# Antibody substitutions against a MoaD/ThiS family protein

The target, a MoaD/ThiS family protein from an Aerophobetes bacterium: MPEVLVKFYAGLKEKIGKSEVAVKANNPKEAIDALKYKLGDNFSRWVLGKDGLIKDHYVFLVNEQIVNKENLNTKKLKEGDILHIFPPIAGG

The starting antibody Fv: VH: QVQLQQSGADLVRPGASVKLSCTASGFRLTSHGMHWVKQRPEQGLEWIGRINPRNGDTKYAPKFQDKATLTADTSSNTAYLQLSSLTSEDTAVYYCGRSFSFESWGQGTTLTVSS VL: DIVMTQSQKLMSTSVGDRVSITCKASQIVSYFVAWYQQKPGQSPKPLIYLASNRATGVPDRFTGSGSGTDFTLTINNVQSDDLADYFCLQTVYLPFTFGAGTKLELK

Co-folded model of the target and the binder:
Amino acid sequence: MPEVLVKFYAGLKEKIGKSEVAVKANNPKEAIDALKYKLGDNFSRWVLGKDGLIKDHYVFLVNEQIVNKENLNTKKLKEGDILHIFPPIAGG
Amino acid sequence: QVQLQQSGADLVRPGASVKLSCTASGFRLTSHGMHWVKQRPEQGLEWIGRINPRNGDTKYAPKFQDKATLTADTSSNTAYLQLSSLTSEDTAVYYCGRSFSFESWGQGTTLTVSS
Amino acid sequence: DIVMTQSQKLMSTSVGDRVSITCKASQIVSYFVAWYQQKPGQSPKPLIYLASNRATGVPDRFTGSGSGTDFTLTINNVQSDDLADYFCLQTVYLPFTFGAGTKLELK
């Protein structure tokens, strides 16, 4: 499985307490699962709902290019790719 | 402290090629996308492209696809912009920037293409 | 390509005023807009990223707002040091595209 660098942005970065983490994953969905395992509740409580699905309005980029939510399990990652995770923007 | 130090001003002839450099200090290139822009007074700022130095993945603006080549050397922590087949239209200031939001900018490199 | 339109090319103001500089995208860009300040002979300086987050060292009198297509940089209590060019940038769809800039000057 390729190793990818995951970067966290805005309030998510502050809540997790890290700006980046390396994980092995073939697609962004697997990267999210790997993050759940590696970071536990410190990641899951902010990104995943009670149903285990990604909360609404999170945005994902691979190498700074947007990946649609419906493509997270099919977008192929390569060794050294960077996955970017952006939380919803709350007003003010 | 994060800094991007660009290569010095360059004067080159039409038809030549040039390789501009952008050396990072205070961070490792392997953690960020590296971007390049061209600035001319009448045309403003134009995004040239981005490289992921970690694996060499690149994307270019269409107008620069046959003009620009982005590379990176992680051992020297340096990103490069190569411009080929130079014309007077390539006379500009070129900036490198860290990540999609240009969190940091280099000081700029002035390129003059003159016969 | 997404066009980022700054409808005011030049704005005249006075020290102490509140100024709003606008940027409109030709398509929805969500909150992936940044703002930069540039003075003659200098590189652009980051002000705002992701529509509303101030970059490190930026005074709180600079605020960014908007999402979708309409974005605003607001400068409260304008200082003489704020007289510069201001650009927006969209960073979600390739190619990334800049606004043409708004110059802020004293009356």

Binder residues are marked HC (heavy chain) or LC (light chain), and unmarked residues are the target's. Numbering is sequential along each chain.

The site has a polar side, including K7, N63, E64 and the K78–D81 loop, which faces mainly the heavy chain. The light chain meets hydrophobic V59, I66, F86 and I89. All structures, and all verdicts on binding, are computed rather than measured.

## Round 1: HC S99→D

Does predicted binding get better or worse with HC S99→D?

Result: Most likely neither. This CDR-H3 serine only grazes E64. Aspartate puts a like charge nearby, with no evident benefit or net cost. The starting sequence remains the working design.

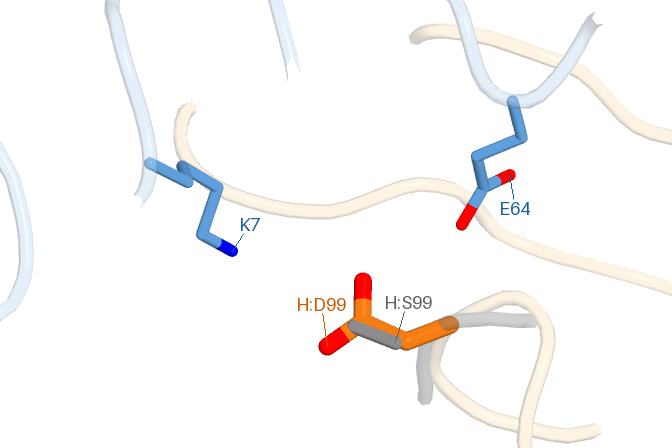
HC S99→D beside K7 and E64, with the old side chain gray, the new one orange and target residues blue. Here and below, any dashes link polar atoms that lie close in one sampled model; the text counts only contacts that most of the models share.

## Round 2: HC F100→K

Would HC F100→K be expected to bind better or worse than the working design?

Result: Far worse. The CDR-H3 phenylalanine rests against Y9, E64 and F86, and its backbone hydrogen-bonds to E64. With lysine, no reliable pose emerges. A flexible, charged chain probably cannot replace a ring among aromatic neighbours, even with an acid close by. HC F100 stays.

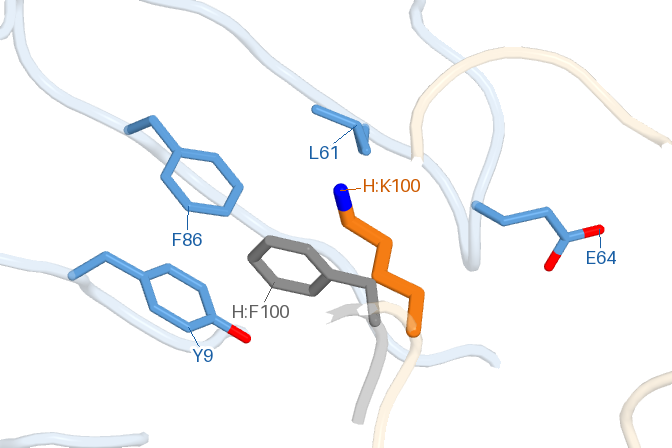
HC F100→K with Y9, L61, E64 and F86.

## Round 3: LC F32→S

Is the LC F32→S variant predicted to be a poorer binder?

Result: Yes, a poorer binder. In CDR-L1, phenylalanine covers V59 and F86. Serine meets I66 instead, and the pose shifts. Other residues take over V59 and F86, and HC R50 gains a salt bridge to E64, but heavy-chain hydrogen bonds to K7, N63 and E64 disappear. Serine seems too small and polar here, and is dropped.

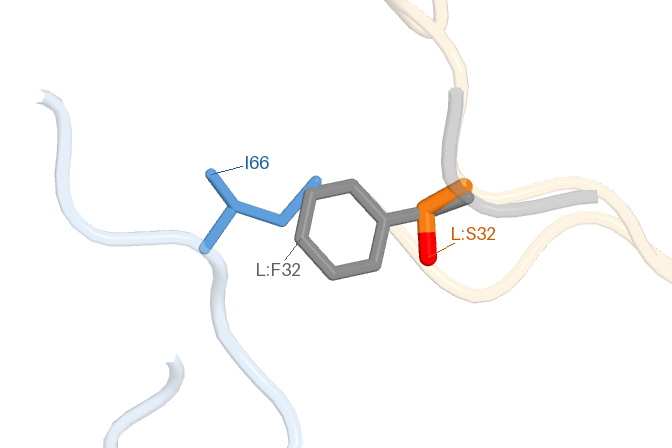
LC F32→S near I66, with the old binder laid onto the new pose.

## Round 4: HC S31→D

Is HC S31→D predicted to enhance affinity, reduce it or be neutral?

Result: Affinity-reducing. The CDR-H1 backbone keeps its hydrogen bond to K7, but serine's bond to E20 gives way to two acids sitting close together. Trading a hydrogen bond for repulsion plausibly explains the loss. Serine is retained.

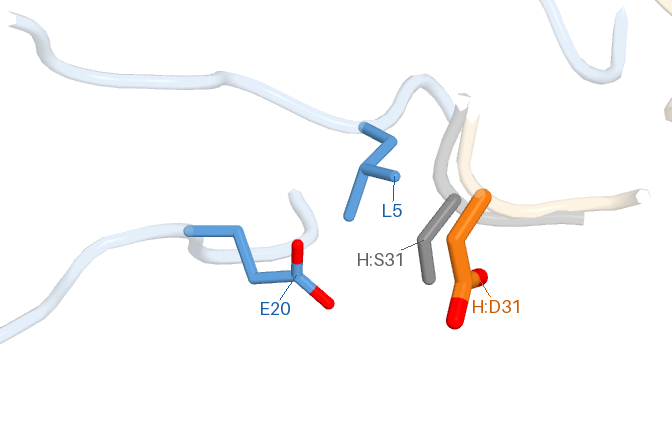
HC S31→D with L5 and E20.

## Round 5: LC Y31→S

Does modelled binding improve or decline with LC Y31→S?

Result: It most likely declines. This CDR-L1 tyrosine lies against I89, whereas serine makes no lasting contact. LC N53 picks up I89, but LC Y93 loses I66. The position appears to need a longer reach, so tyrosine stays.

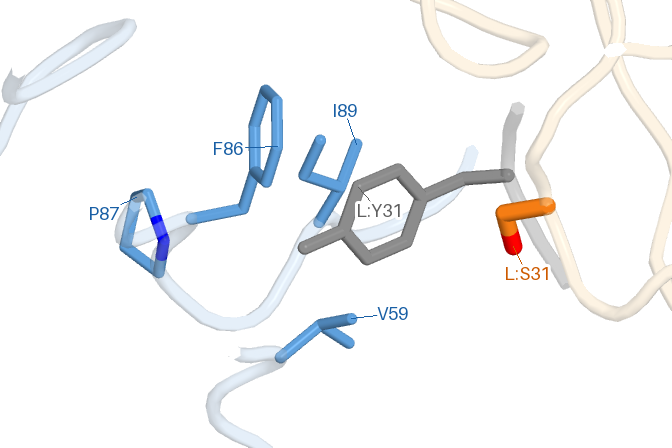
LC Y31→S with V59, F86, P87 and I89.

## Round 6: LC S30→L

Would LC S30→L bind better or worse than the working design in the model?

Result: Better. Serine has no stable partner, while leucine extends from CDR-L1 to brush V59 and I66. The contact is light, but a nonpolar chain probably helps cover this hydrophobic patch. LC L30 joins the working design.

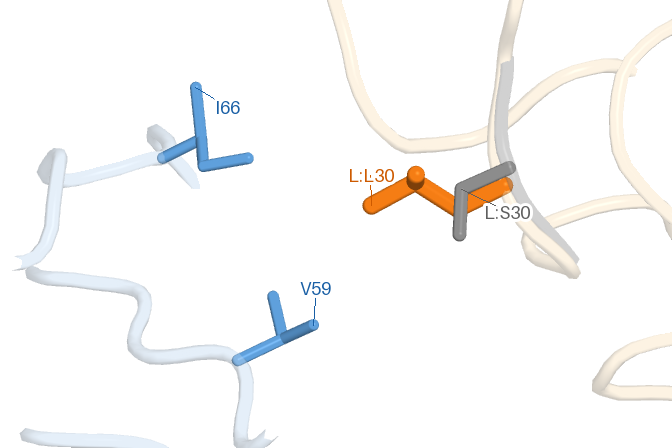
LC S30→L beside V59 and I66.

## Round 7: LC V92→L

Does LC V92→L make a poorer predicted binder?

Result: No, a better one. Both residues sit against I66 from CDR-L3, so no new partner accounts for the gain. The longer leucine may simply fill the space more snugly. It is carried forward.

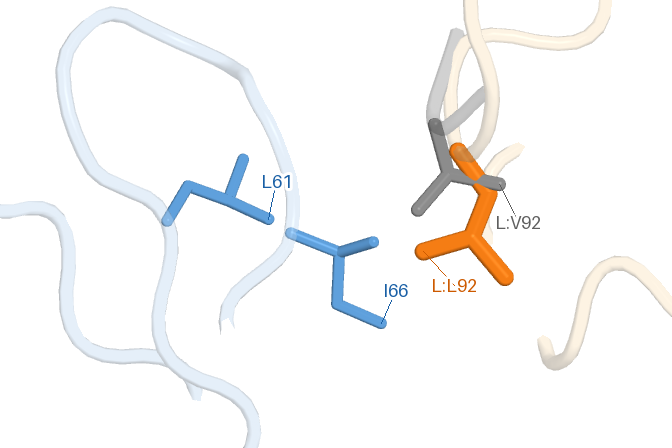
LC V92→L with L61 and I66.

## Round 8: HC G33→K and LC F32→I

How should HC G33→K with LC F32→I be classed for predicted affinity?

Result: Affinity-enhancing. In CDR-H1, glycine hardly reaches E64. Lysine forms a salt bridge with it, hydrogen-bonds to N63 and lays its chain along N63 and I82. LC I32 keeps F86 but gives up V59, which LC Y31 now covers while also bonding to the F86 backbone. HC R50 trades N63 for a salt bridge to E64, and HC H35 loses its bond to E64.

Lysine suits this acidic spot, and isoleucine preserves hydrophobic bulk, but their contributions cannot be separated. Both enter the working design.

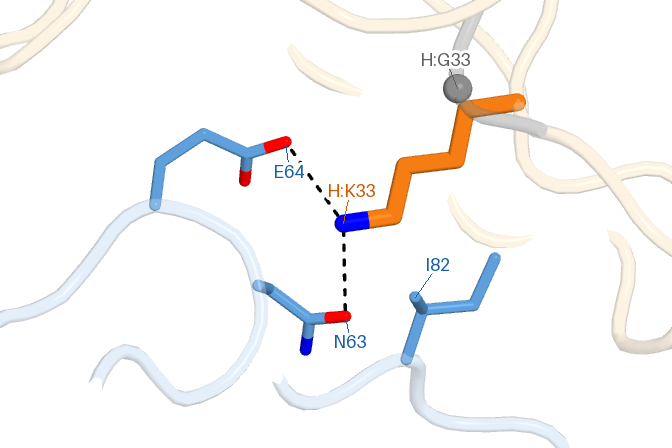
HC G33→K with N63, E64 and I82.

## Round 9: LC L30→Y

Is binding expected to get better or worse with LC L30→Y?

Result: Much worse, most likely. Leucine by now sits firmly against V59, and tyrosine does too. LC Y31 loses V59, while LC L92 gains L61. The ring may crowd its neighbour, though these contacts hardly explain so large a drop. Leucine stays.

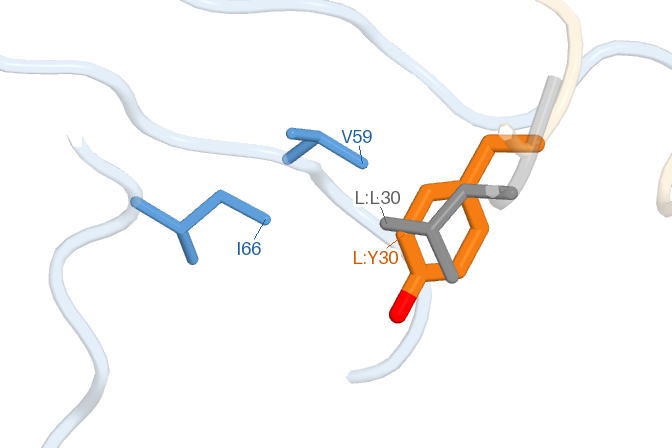
LC L30→Y beside V59 and I66.

## Round 10: HC D57→E

Would HC D57→E be predicted to bind better or worse than the working design?

Result: Neither; about the same. This CDR-H2 aspartate, salt-bridged to K78 at the start, now only skims it. The longer glutamate restores the bridge but also approaches D81, so attraction and repulsion may cancel. Aspartate is kept.

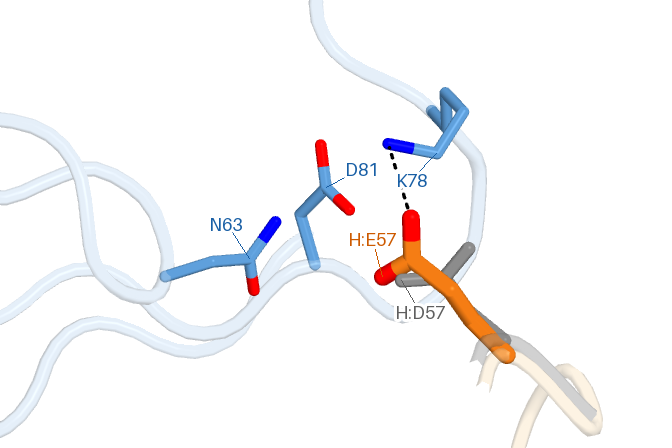
HC D57→E with N63, K78 and D81.

## Round 11: HC K33→I and LC F96→Y

Is the variant with HC K33→I and LC F96→Y a poorer binder in the model?

Result: Yes, a poorer binder. Isoleucine touches N63, E64 and I82 but cannot make lysine's hydrogen bond or salt bridge. In CDR-L3, tyrosine turns a packing contact with E64 into a hydrogen bond. HC H35 and HC R50 return to their original bonds, and LC Y31 loses V59 and the F86 backbone. Lost charge pairing at E64 is a plausible cause, but neither substitution is tested alone. Both are discarded.

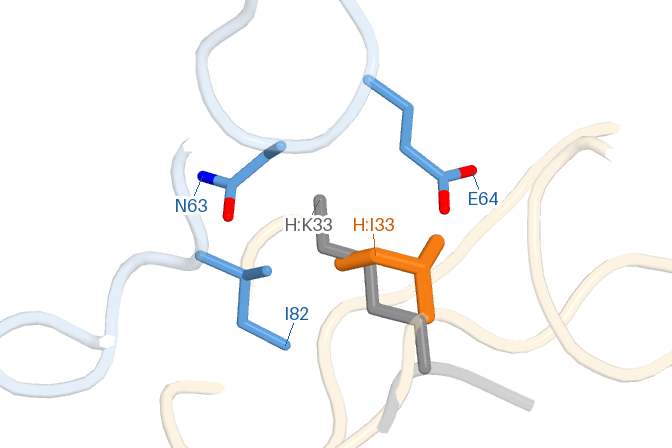
HC K33→I with N63, E64 and I82.

## Round 12: LC Y31→H

Does LC Y31→H count as enhancing, reducing or neutral for computed affinity?

Result: Neutral. Tyrosine now lies across V59, F86 and I89 and hydrogen-bonds to the backbone of F86 and P87. Histidine keeps only I89 and the P87 bond. Given serine's earlier result, a polar ring that reaches this loop may be enough. Tyrosine remains.

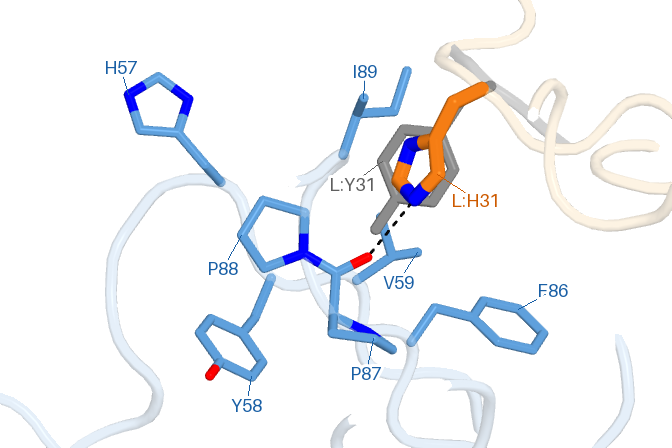
LC Y31→H with H57, Y58, V59, F86, P87, P88 and I89.

## Round 13: LC L30→T

Does predicted binding rise or fall with LC L30→T?

Result: It most likely falls. The shorter, more polar threonine scarcely reaches V59, and a new contact between LC Y31 and P88 does not compensate. With serine and tyrosine also faring worse than leucine, a medium-sized aliphatic chain seems the best fit. Leucine is retained.

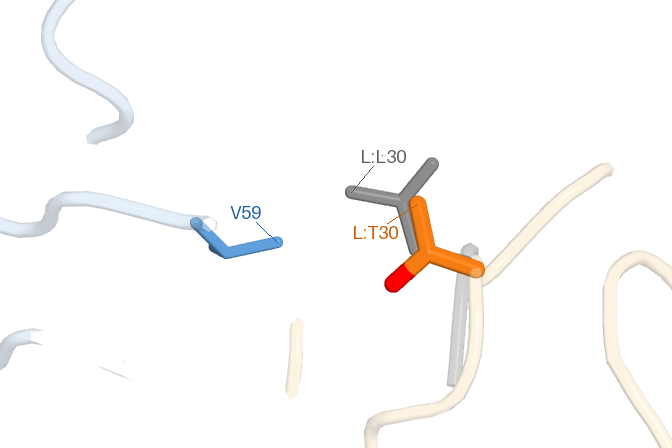
LC L30→T beside V59.

## Round 14: HC N52→S

Would HC N52→S be expected to bind more or less tightly than the working design?

Result: Less tightly. The CDR-H2 asparagine hydrogen-bonds to the G80 backbone, which serine appears too short to reach. Salt bridges form from HC R54 to E79 and from HC D57 to K78, yet do not offset the loss. Asparagine stays.

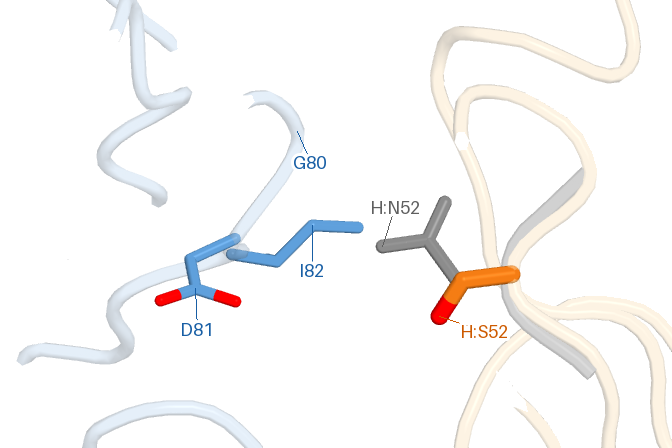
HC N52→S with G80, D81 and I82.

## Round 15: LC N53→M

Is LC N53→M predicted to give a poorer binder?

Result: Yes, a poorer one. Asparagine in CDR-L2 just brushes A10, and methionine finds no consistent partner. The same salt bridges to E79 and K78 appear. The contacts explain little here, though leaving a hydrophobic chain exposed may carry a cost. The substitution is dropped.

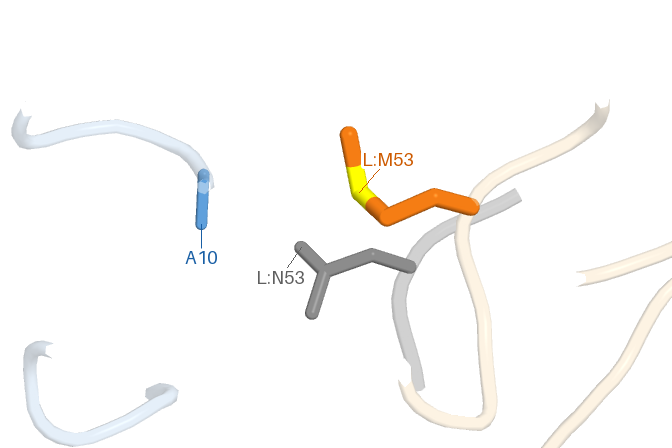
LC N53→M near A10.

## Round 16: HC R50→K

Is the predicted effect of HC R50→K on affinity enhancing, reducing or neutral?

Result: Strongly affinity-reducing. Lysine keeps this CDR-H2 salt bridge to E64 and adds a hydrogen bond to the N63 backbone. However, LC L94 and LC F96 both lose contact with E64. The bridges to E79 and K78 appear again, with HC D57 now close to the like-charged D81. Arginine's broad, flat guanidinium group may organise the packing around E64 in a way that charge alone cannot. Arginine stays.

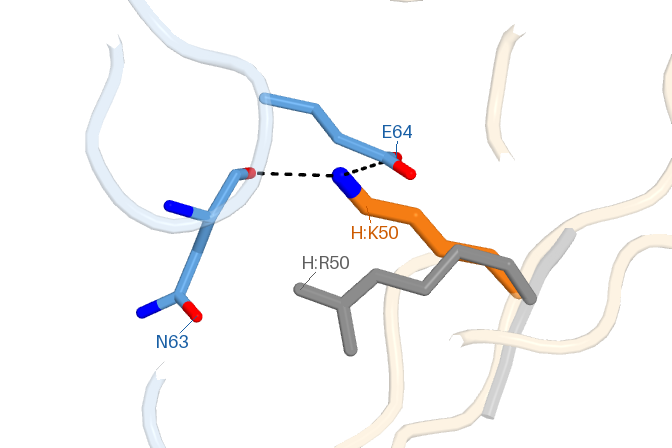
HC R50→K with N63 and E64.

## The final design

The best design overall is the one from round 8: VH: QVQLQQSGADLVRPGASVKLSCTASGFRLTSHKMHWVKQRPEQGLEWIGRINPRNGDTKYAPKFQDKATLTADTSSNTAYLQLSSLTSEDTAVYYCGRSFSFESWGQGTTLTVSS VL: DIVMTQSQKLMSTSVGDRVSITCKASQIVLYIVAWYQQKPGQSPKPLIYLASNRATGVPDRFTGSGSGTDFTLTINNVQSDDLADYFCLQTLYLPFTFGAGTKLELK

It carries HC G33→K, LC S30→L, LC F32→I and LC V92→L. It is predicted to bind far better than the start, with a confidently modelled interface.

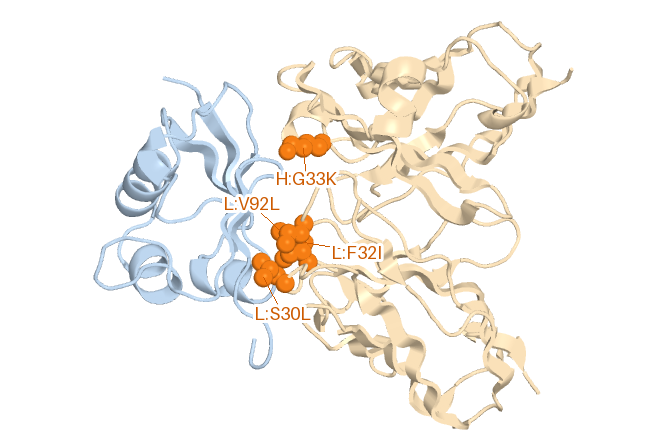
The final complex, with the target pale blue, the binder pale orange and side chains that differ from the start as orange spheres.

## What this target wants

On the hydrophobic side, the predictions favor phenylalanine at HC 100 against Y9, H84 and F86, leucine at LC 30 against V59, and leucine at LC 92 against I66. LC 32 suits a sizeable hydrophobic residue beside F86, and LC 31 a tyrosine or histidine that reaches P87 and I89.

On the polar side, they favor positive charge around E64: arginine specifically at HC 50, and probably lysine at HC 33, although that position only ever changes alongside another. Asparagine at HC 52 bonds to the G80 backbone, and serine is preferred to aspartate at HC 31.

The predictions disfavor lysine at HC 100, serine at LC 31 or LC 32, tyrosine or small polar residues at LC 30, methionine at LC 53, and an acid facing E20. Extra salt bridges to K78 and E79 bring no evident gain in the variants that form them.